# Interface substitutions in a minibinder against an alphaproteobacterial DNA-binding protein

Target, a DNA-binding protein from Alphaproteobacteria (possibly one domain of it): MLSKPFMTTQEIAELLKVREPTVRSWIHHQELRAIRLGREFRVAVKDLEAFVNEHATRAPSSGRETKDG

Starting design, an 88-residue minibinder: MSTLEEILSLLEELLEAVEEGKPKSVFKKYLKRLFRVAKKSPDSEILEIRLRIIEYLINQDADNEDIADFLRNLIRDVRELIEKEKAQ

Structure prediction before any mutation:
């Protein structure tokens, strides 16, 4: 049994205000660490924290991704 | 007192409440105050995302030990931001 909290890609998408396919893309490109359970992914909350911290400085959302806008 | 120092103080109070095993309604009360203060910071976007992660843990009834780990990480990061401001 996993003792640490895990999130689904849907939950992450809702939390970060992105589409679920975007979250799956991050996992596919190995930017967001995940545990694969069959066709589904589970992301440890600690790994989400690390991802957010790194990508907040690079443009995970409105600030960096919209630098041309 | 800077907005970051106010956030740090509230985070430390929330961590203490978590470590003391207070009811989760108390955690949510601190979290509401944290969201209100974080909106005042010019670099609030990352802070609000981090607070949403903590809110998620509370809503899923995560163990207090997990919530405390997240709070300790955020406190460390906020302290670093405060030190950067002082170095100016």
């Amino acid at each position: 049994m996993l003792s640490k909290p895990f999130m689904t890609t849907q939950e992450i998408a809702e939390l970060l205000k992105v589409r679920e396919p975007t979250v799956r893309s991050w996992i596919h490109h190995q930017e967001l660490r995940a545990i694969r359970l069959g066709r589904e992914f589970r992301v440890a909350v600690k790994d989400l924290e690390a991802f957010v911290n790194e990508h907040a400085t690079r443009a995970p959302s409105s600030g960096r991704e919209t630098k041309d806008g | 007192m800077s907005t970051l120092e106010e956030i740090l103080s509230l985070l430390e109070e929330l961590l203490e409440a978590v470590e003391e095993g207070k009811p989760k309604s108390v955690f949510k009360k601190y979290l509401k105050r944290l969201f209100r203060v974080a909106k005042k910071s010019p670099d609030s976007e990352i802070l609000e995302i981090r607070l949403r992660i903590i809110e998620y843990l509370i809503n899923q009834d995560a163990d207090n030990e997990d919530i405390a780990d997240f709070l300790r990480n955020l406190i460390r990061d906020v302290r670093e931001l405060i030190e950067k401001e002082k170095a100016q």

The target site comprised a hydrophobic patch (P5, M7, L15, L16, V45, L48, V52) and neighboring polar residues (E11, K17, K46, E49, N53). The binder met it with helices 3 and 4. All structures were computed, and every binding outcome was a prediction rather than a measurement. Each candidate was made by substitution in the working design, the best binder up to that point.

## The surface around target V45 and E49

For this binder, N73K in helix 4 was predicted to be binding-neutral, and the working design stood. N73 had hydrogen-bonded to target E49, whereas the lysine scarcely reached it. Elsewhere, the backbone of binder Q60 and D61 gained hydrogen bonds to target K4, and binder L57 lost contact with target P5.

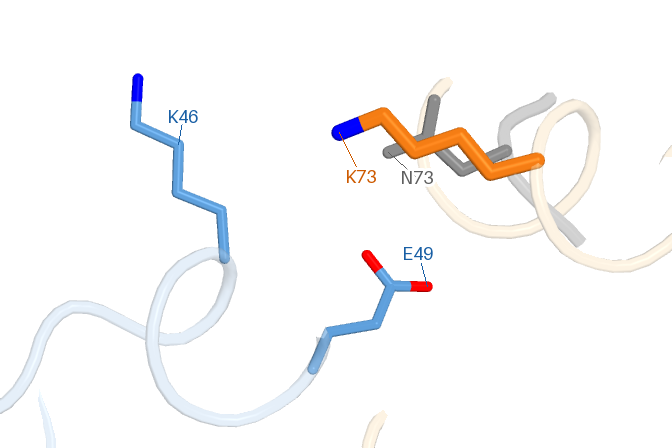
N73K with target K46 and E49, showing the old side chain in gray, the new one in orange and target residues in blue. These views use one predicted model apiece and draw its polar contacts as dashes; the discussion ignores those that don't recur across predictions.

L57E in helix 3 was classified as affinity-reducing in the prediction. The leucine had rested against target P5 and V45, and with glutamate no reliable bound arrangement emerged. A charged group probably suited these nonpolar neighbors poorly.

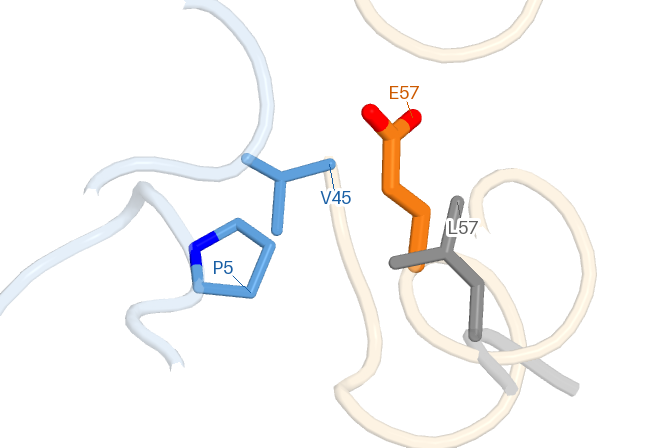
L57E with target P5 and V45.

The predicted result of R50M in helix 3 was much poorer binding. R50 had lain against target E49 and formed a salt bridge with it, and the candidate could not be placed with confidence. Methionine is long but uncharged, which suggested that a charged or polar tip mattered here.

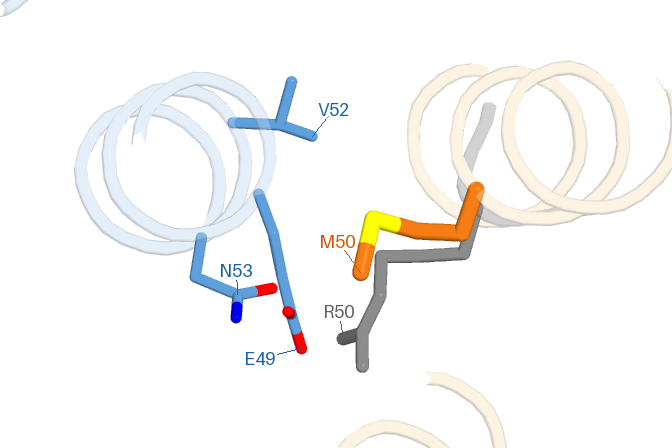
R50M with target E49, V52 and N53.

With F70I in helix 4, binding was expected to be comparable, and the substitution was not kept. Isoleucine preserved the ring's packing against target V45 and E49, though not K46, so an aromatic side chain appeared dispensable.

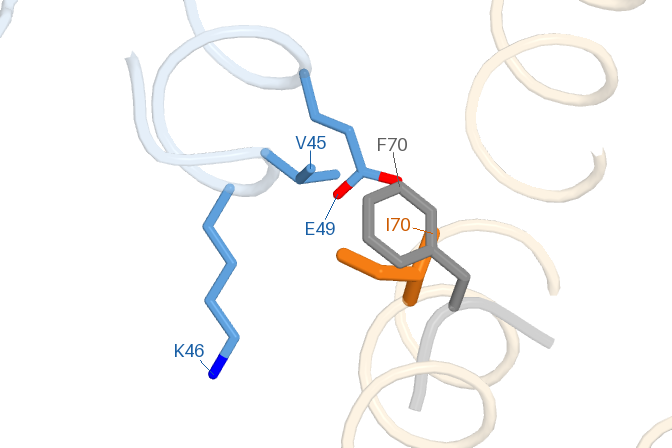
F70I with target V45, K46 and E49.

## Helix 3 across the hydrophobic patch

E45A+R52W was predicted to hinder binding severely. Binder E45 had made no steady target contact, while R52 had packed against target L15, close to the like-charged K17. The candidate had no dependable binding mode. Position 52 was the likelier cause, although the substitutions were not separated.

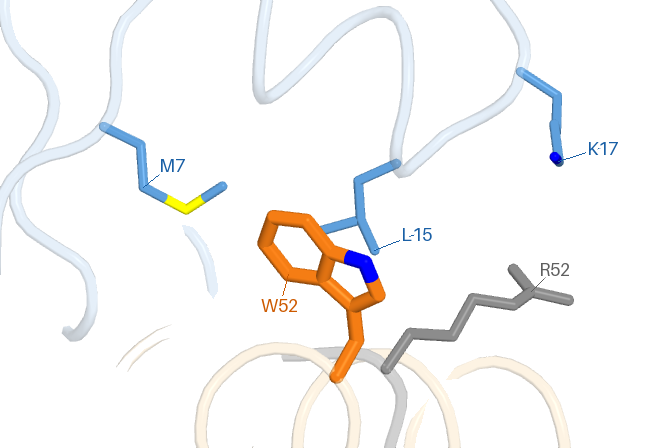
R52W with target M7, L15 and K17.

I53F+Y56I+F70H was computed to be strongly affinity-reducing, with no well-defined complex. Binder I53 had contacted target L15 and L48, and binder F70 had covered target V45, K46 and E49. Binder Y56 had packed against target M7 and E11 and hydrogen-bonded to the latter. Added bulk at 53, the missing hydroxyl at 56 and a more polar ring at 70 could each have contributed.

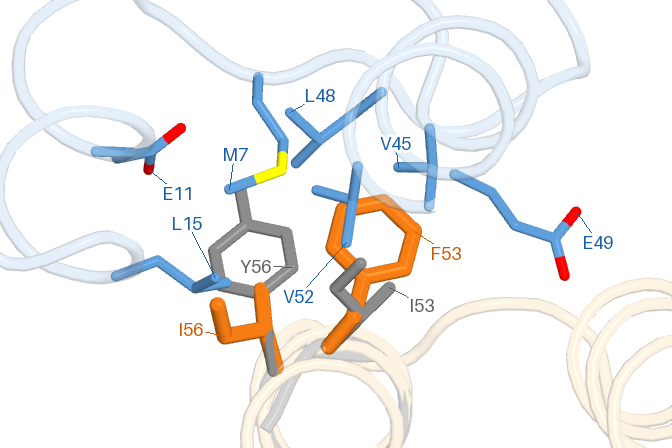
Y56I and I53F laid onto the earlier design's pose, with target M7, E11, L15, V45, L48, E49 and V52.

For I49R+R52Q+Y56N, the prediction was much poorer binding, and the binder's placement was uncertain. Binder I49 had sat against target L16 and V52, an unpromising environment for a charge. The shorter amides at 52 and 56 may also have given up packing against target L15, M7 and E11.

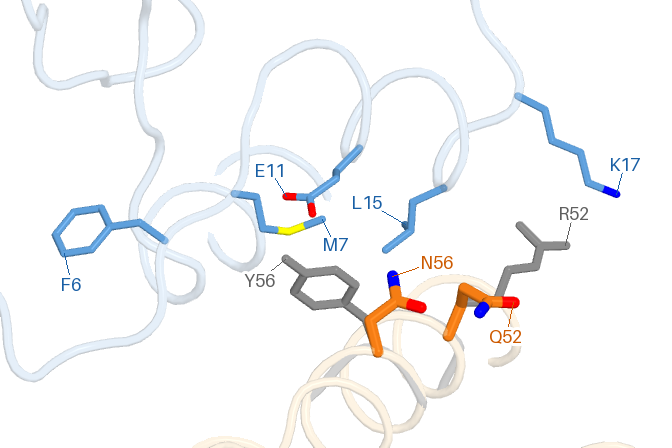
Y56N and R52Q laid onto the earlier design's pose, with target F6, M7, E11, L15 and K17.

With I7V+R50K, binding was expected to be better, and this candidate became the working design. K50 exchanged the arginine's salt bridge to target E49 for a hydrogen bond to target N53, while binder F70 lost contact with target K46. Position 7, in helix 1, had no steady target contact in either form. Neither substitution could be credited alone, but the contrast with R50M suggested that position 50 needed a positive or hydrogen-bonding tip more than that particular salt bridge.

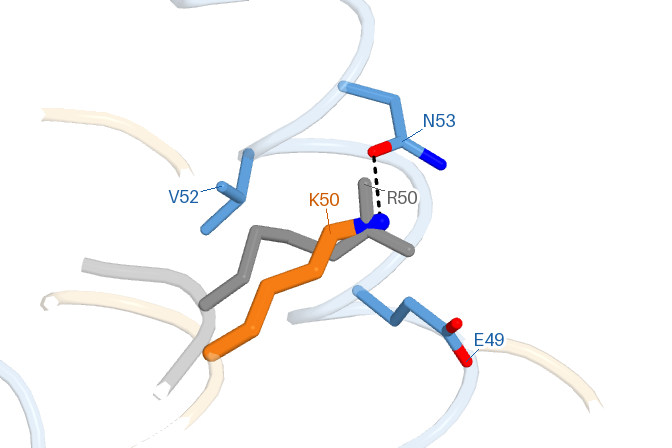
R50K with target E49, V52 and N53.

In this binder, R52Y was predicted to hinder binding greatly. The arginine had packed against target L15 and K17 despite sharing the latter's charge, and the tyrosine candidate yielded no trustworthy complex. Together with the earlier tryptophan candidate, this suggested that a rigid ring could not replace the flexible arginine.

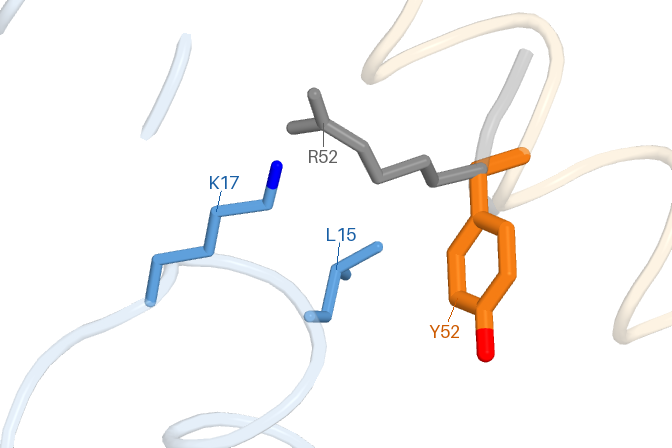
R52Y with target L15 and K17.

K50L+Y56H+N73D was classed as strongly affinity-reducing by prediction, and its bound geometry was unresolved. Leucine could not reproduce the hydrogen bond from K50 to target N53. Histidine replaced a tyrosine that had hydrogen-bonded to target E11 and the backbone of target F6. Aspartate put a negative charge where N73 had grazed target E49. Any of these could have been responsible.

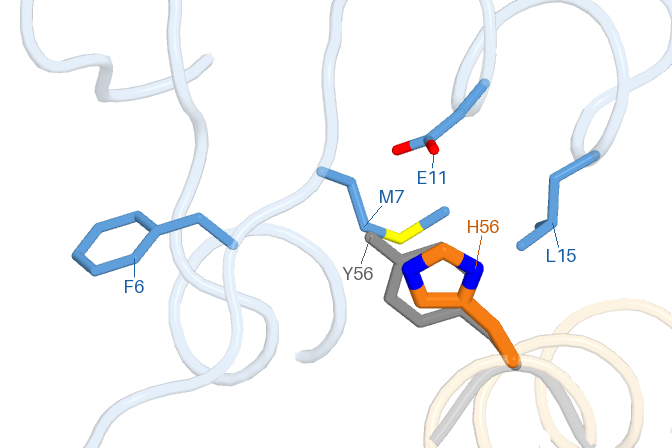
Y56H with target F6, M7, E11 and L15.

The computed outcome of I49M+I53N was much poorer binding, again without a reliable placement. The isoleucines had together covered target L15, L16, L48 and V52. A polar amide facing this hydrophobic surface was a plausible cause, although a contribution from methionine could not be excluded.

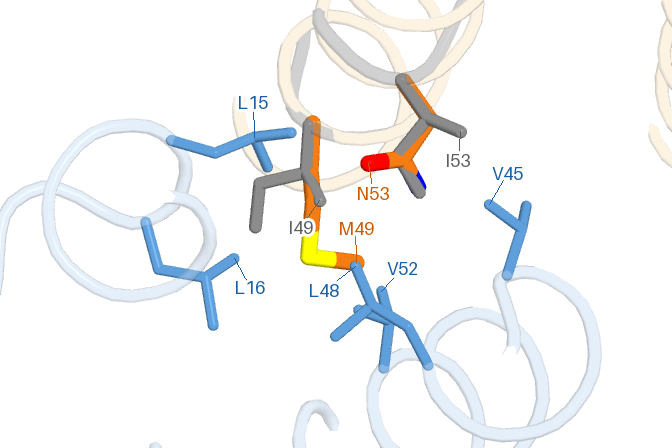
I53N and I49M laid onto the earlier design's pose, with target L15, L16, V45, L48 and V52.

## Helix 4 opposite target P5 and E49

With D66M, binding was expected to be far better, and the substitution entered the working design. The aspartate had only brushed target S3, whereas methionine packed against target P5. Binder Y56 also gained contact with target V45, and binder F70 regained target K46. A flexible nonpolar side chain probably complemented the proline ring better than a carboxylate had.

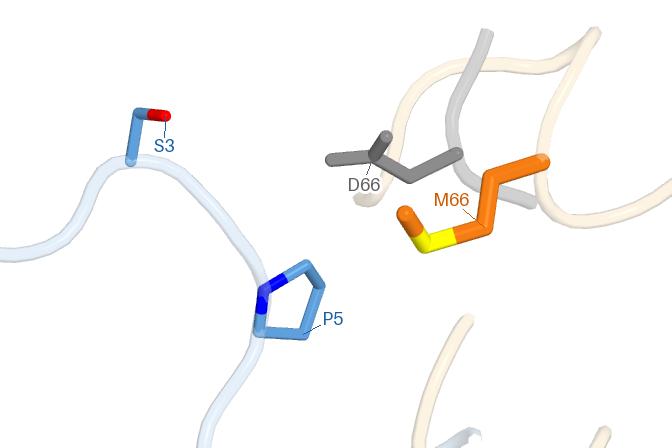
D66M with target S3 and P5.

The binder substitutions L15A+N73K were predicted to hinder binding. K73 turned the hydrogen bond with target E49 into a salt bridge, but binder F70 lost target K46. Position 15, in binder helix 1, made no steady target contact before or after, so any effect of shortening it was presumably indirect, perhaps through the binder's own packing.

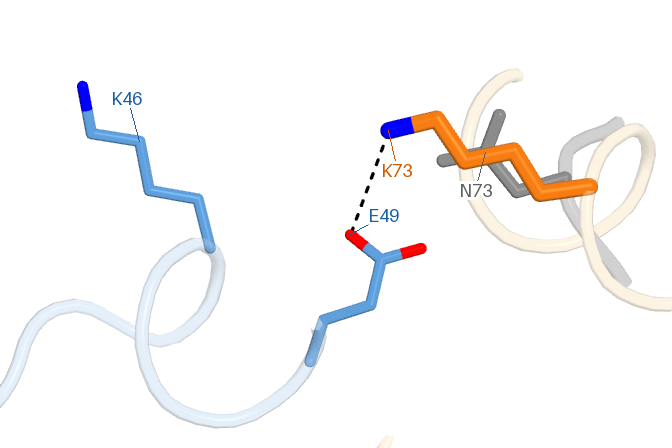
N73K with target K46 and E49.

M1P+L57A+N73K was computed to be affinity-enhancing and became the working design. K73 again formed a salt bridge with target E49, and binder position 1 stayed out of the interface. A57 gave up the leucine's contacts with target P5 and V45, and binder M66 also left P5. In exchange, binder Q60 met that proline, and binder I53 extended its packing to target E49 and V52.

No single substitution could be credited, particularly as N73K had already appeared in neutral and poorer candidates. The tolerance of alanine here suggested that L57E had suffered more from the glutamate than from the missing leucine.

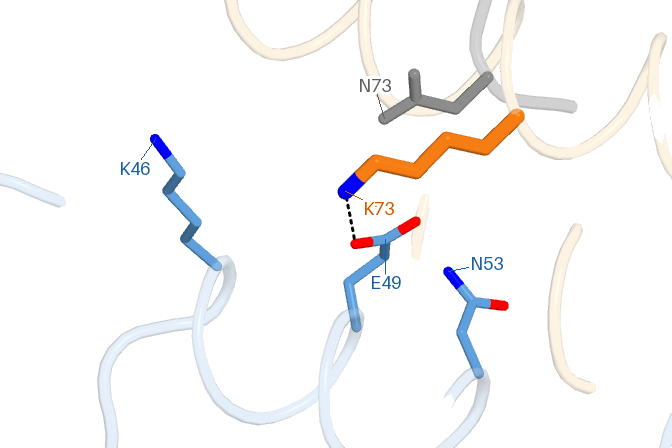
N73K with target K46, E49 and N53.

## The interface rim and surrounding positions

For E45D+L81N, predicted binding was essentially unaffected, and the working design was retained. Neither binder position, in helices 3 and 4 respectively, touched the target consistently before or after substitution.

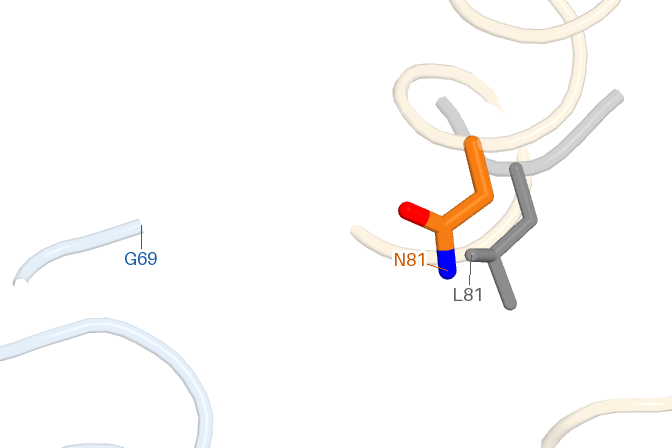
L81N with target G69.

With R52E+K73R, binding was expected to be poorer. E52 still packed against target L15 and gained a salt bridge with target K17, but lost the arginine's hydrogen bond to the L15 backbone. R73 kept the salt bridge to target E49 and added packing there. The backbone hydrogen bond may have been worth more than the new charge pair, although the substitutions were not isolated.

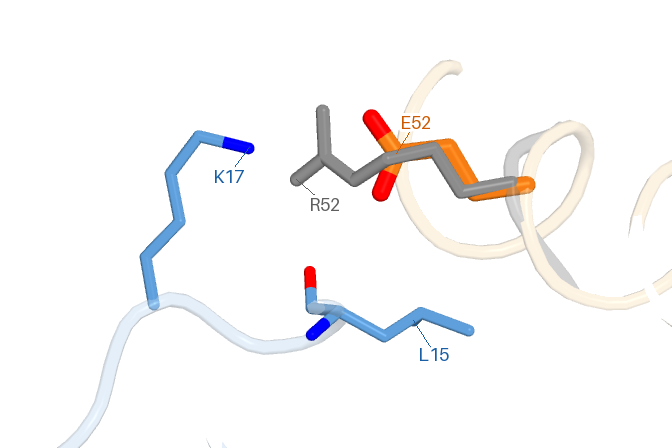
R52E with target L15 and K17.

For this binder, I46E+K73Y was predicted to hinder binding severely, and no convincing complex was obtained. Binder I46 had made only glancing contact with target V52, while tyrosine could not maintain the salt bridge from K73 to target E49. Both substitutions made the binder more negative, which may have been unfavorable opposite that glutamate.

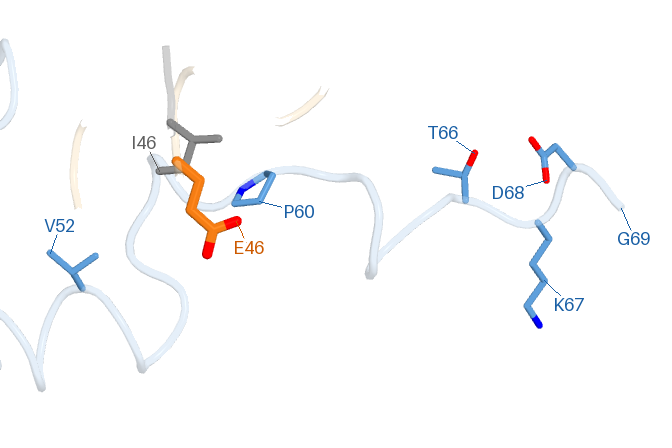
I46E with target V52, P60, T66, K67, D68 and G69.

R52Q+L81F was classified as strongly affinity-reducing in the prediction. Q52 retained packing against target L15 but not the hydrogen bond to its backbone, as had happened with glutamate. Binder position 81 remained without steady target contact. The contacts did not fully explain the size of the loss, and an effect of F81 on the binder's fold remained possible.

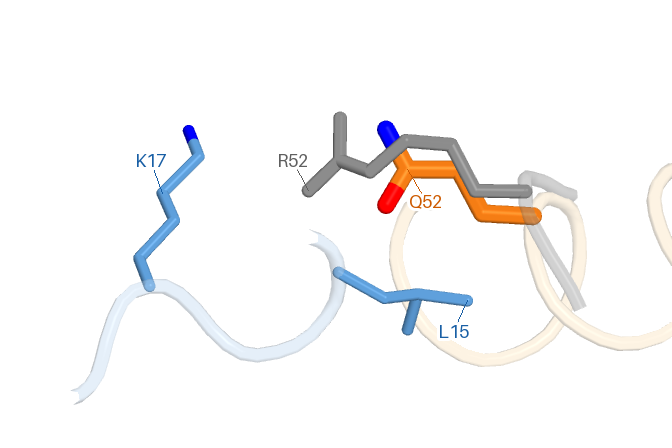
R52Q with target L15 and K17.

## The interface as a whole

The best design carried M1P+I7V+R50K+L57A+D66M+N73K. It was predicted to bind far better than the starting design, and its interface was modelled with confidence.

Final design: PSTLEEVLSLLEELLEAVEEGKPKSVFKKYLKRLFRVAKKSPDSEILEIKLRIIEYAINQDADNEMIADFLRKLIRDVRELIEKEKAQ

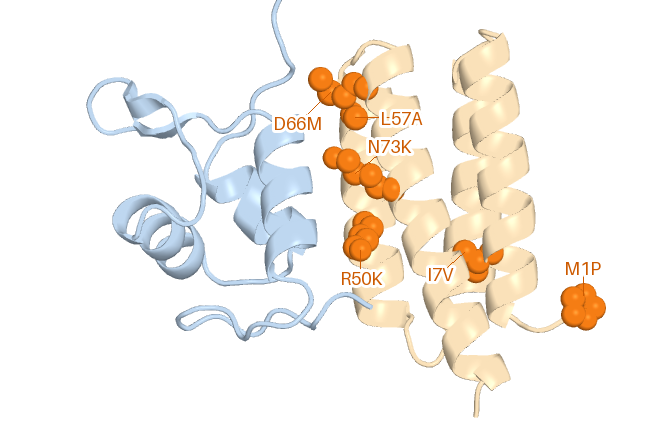
The final complex, with the target in pale blue, the binder in pale orange and side chains that differ from the start as orange spheres.

The predictions favored a hydrophobic center on helix 3, with binder I49 against target V52 and binder I53 against target L15, L48, E49 and V52. Tyrosine at 56 combined packing against target M7 with hydrogen bonds to target E11 and the F6 backbone. These three binder positions were varied only in combinations, so their individual roles were inferred. On helix 4, position 70 accepted either phenylalanine or isoleucine over target V45.

Around this center, the predictions favored long, positive hydrogen-bond donors: lysine at 50 for target N53, arginine at 52 for the target L15 backbone, and, depending on the accompanying substitutions, lysine at 73 for target E49. Near target P5 they favored uncharged side chains. Methionine at 66 gave a large predicted gain, although binder Q60 and A62 covered that proline in the final design.

The predictions disfavored acidic residues at 57 and 66, a nonpolar side chain at 50 and, in combinations, charged or polar residues at 46, 49 and 53 or smaller ones at 56. Every candidate that replaced binder R52 was predicted to bind more poorly, even though that arginine sat beside the like charge of target K17.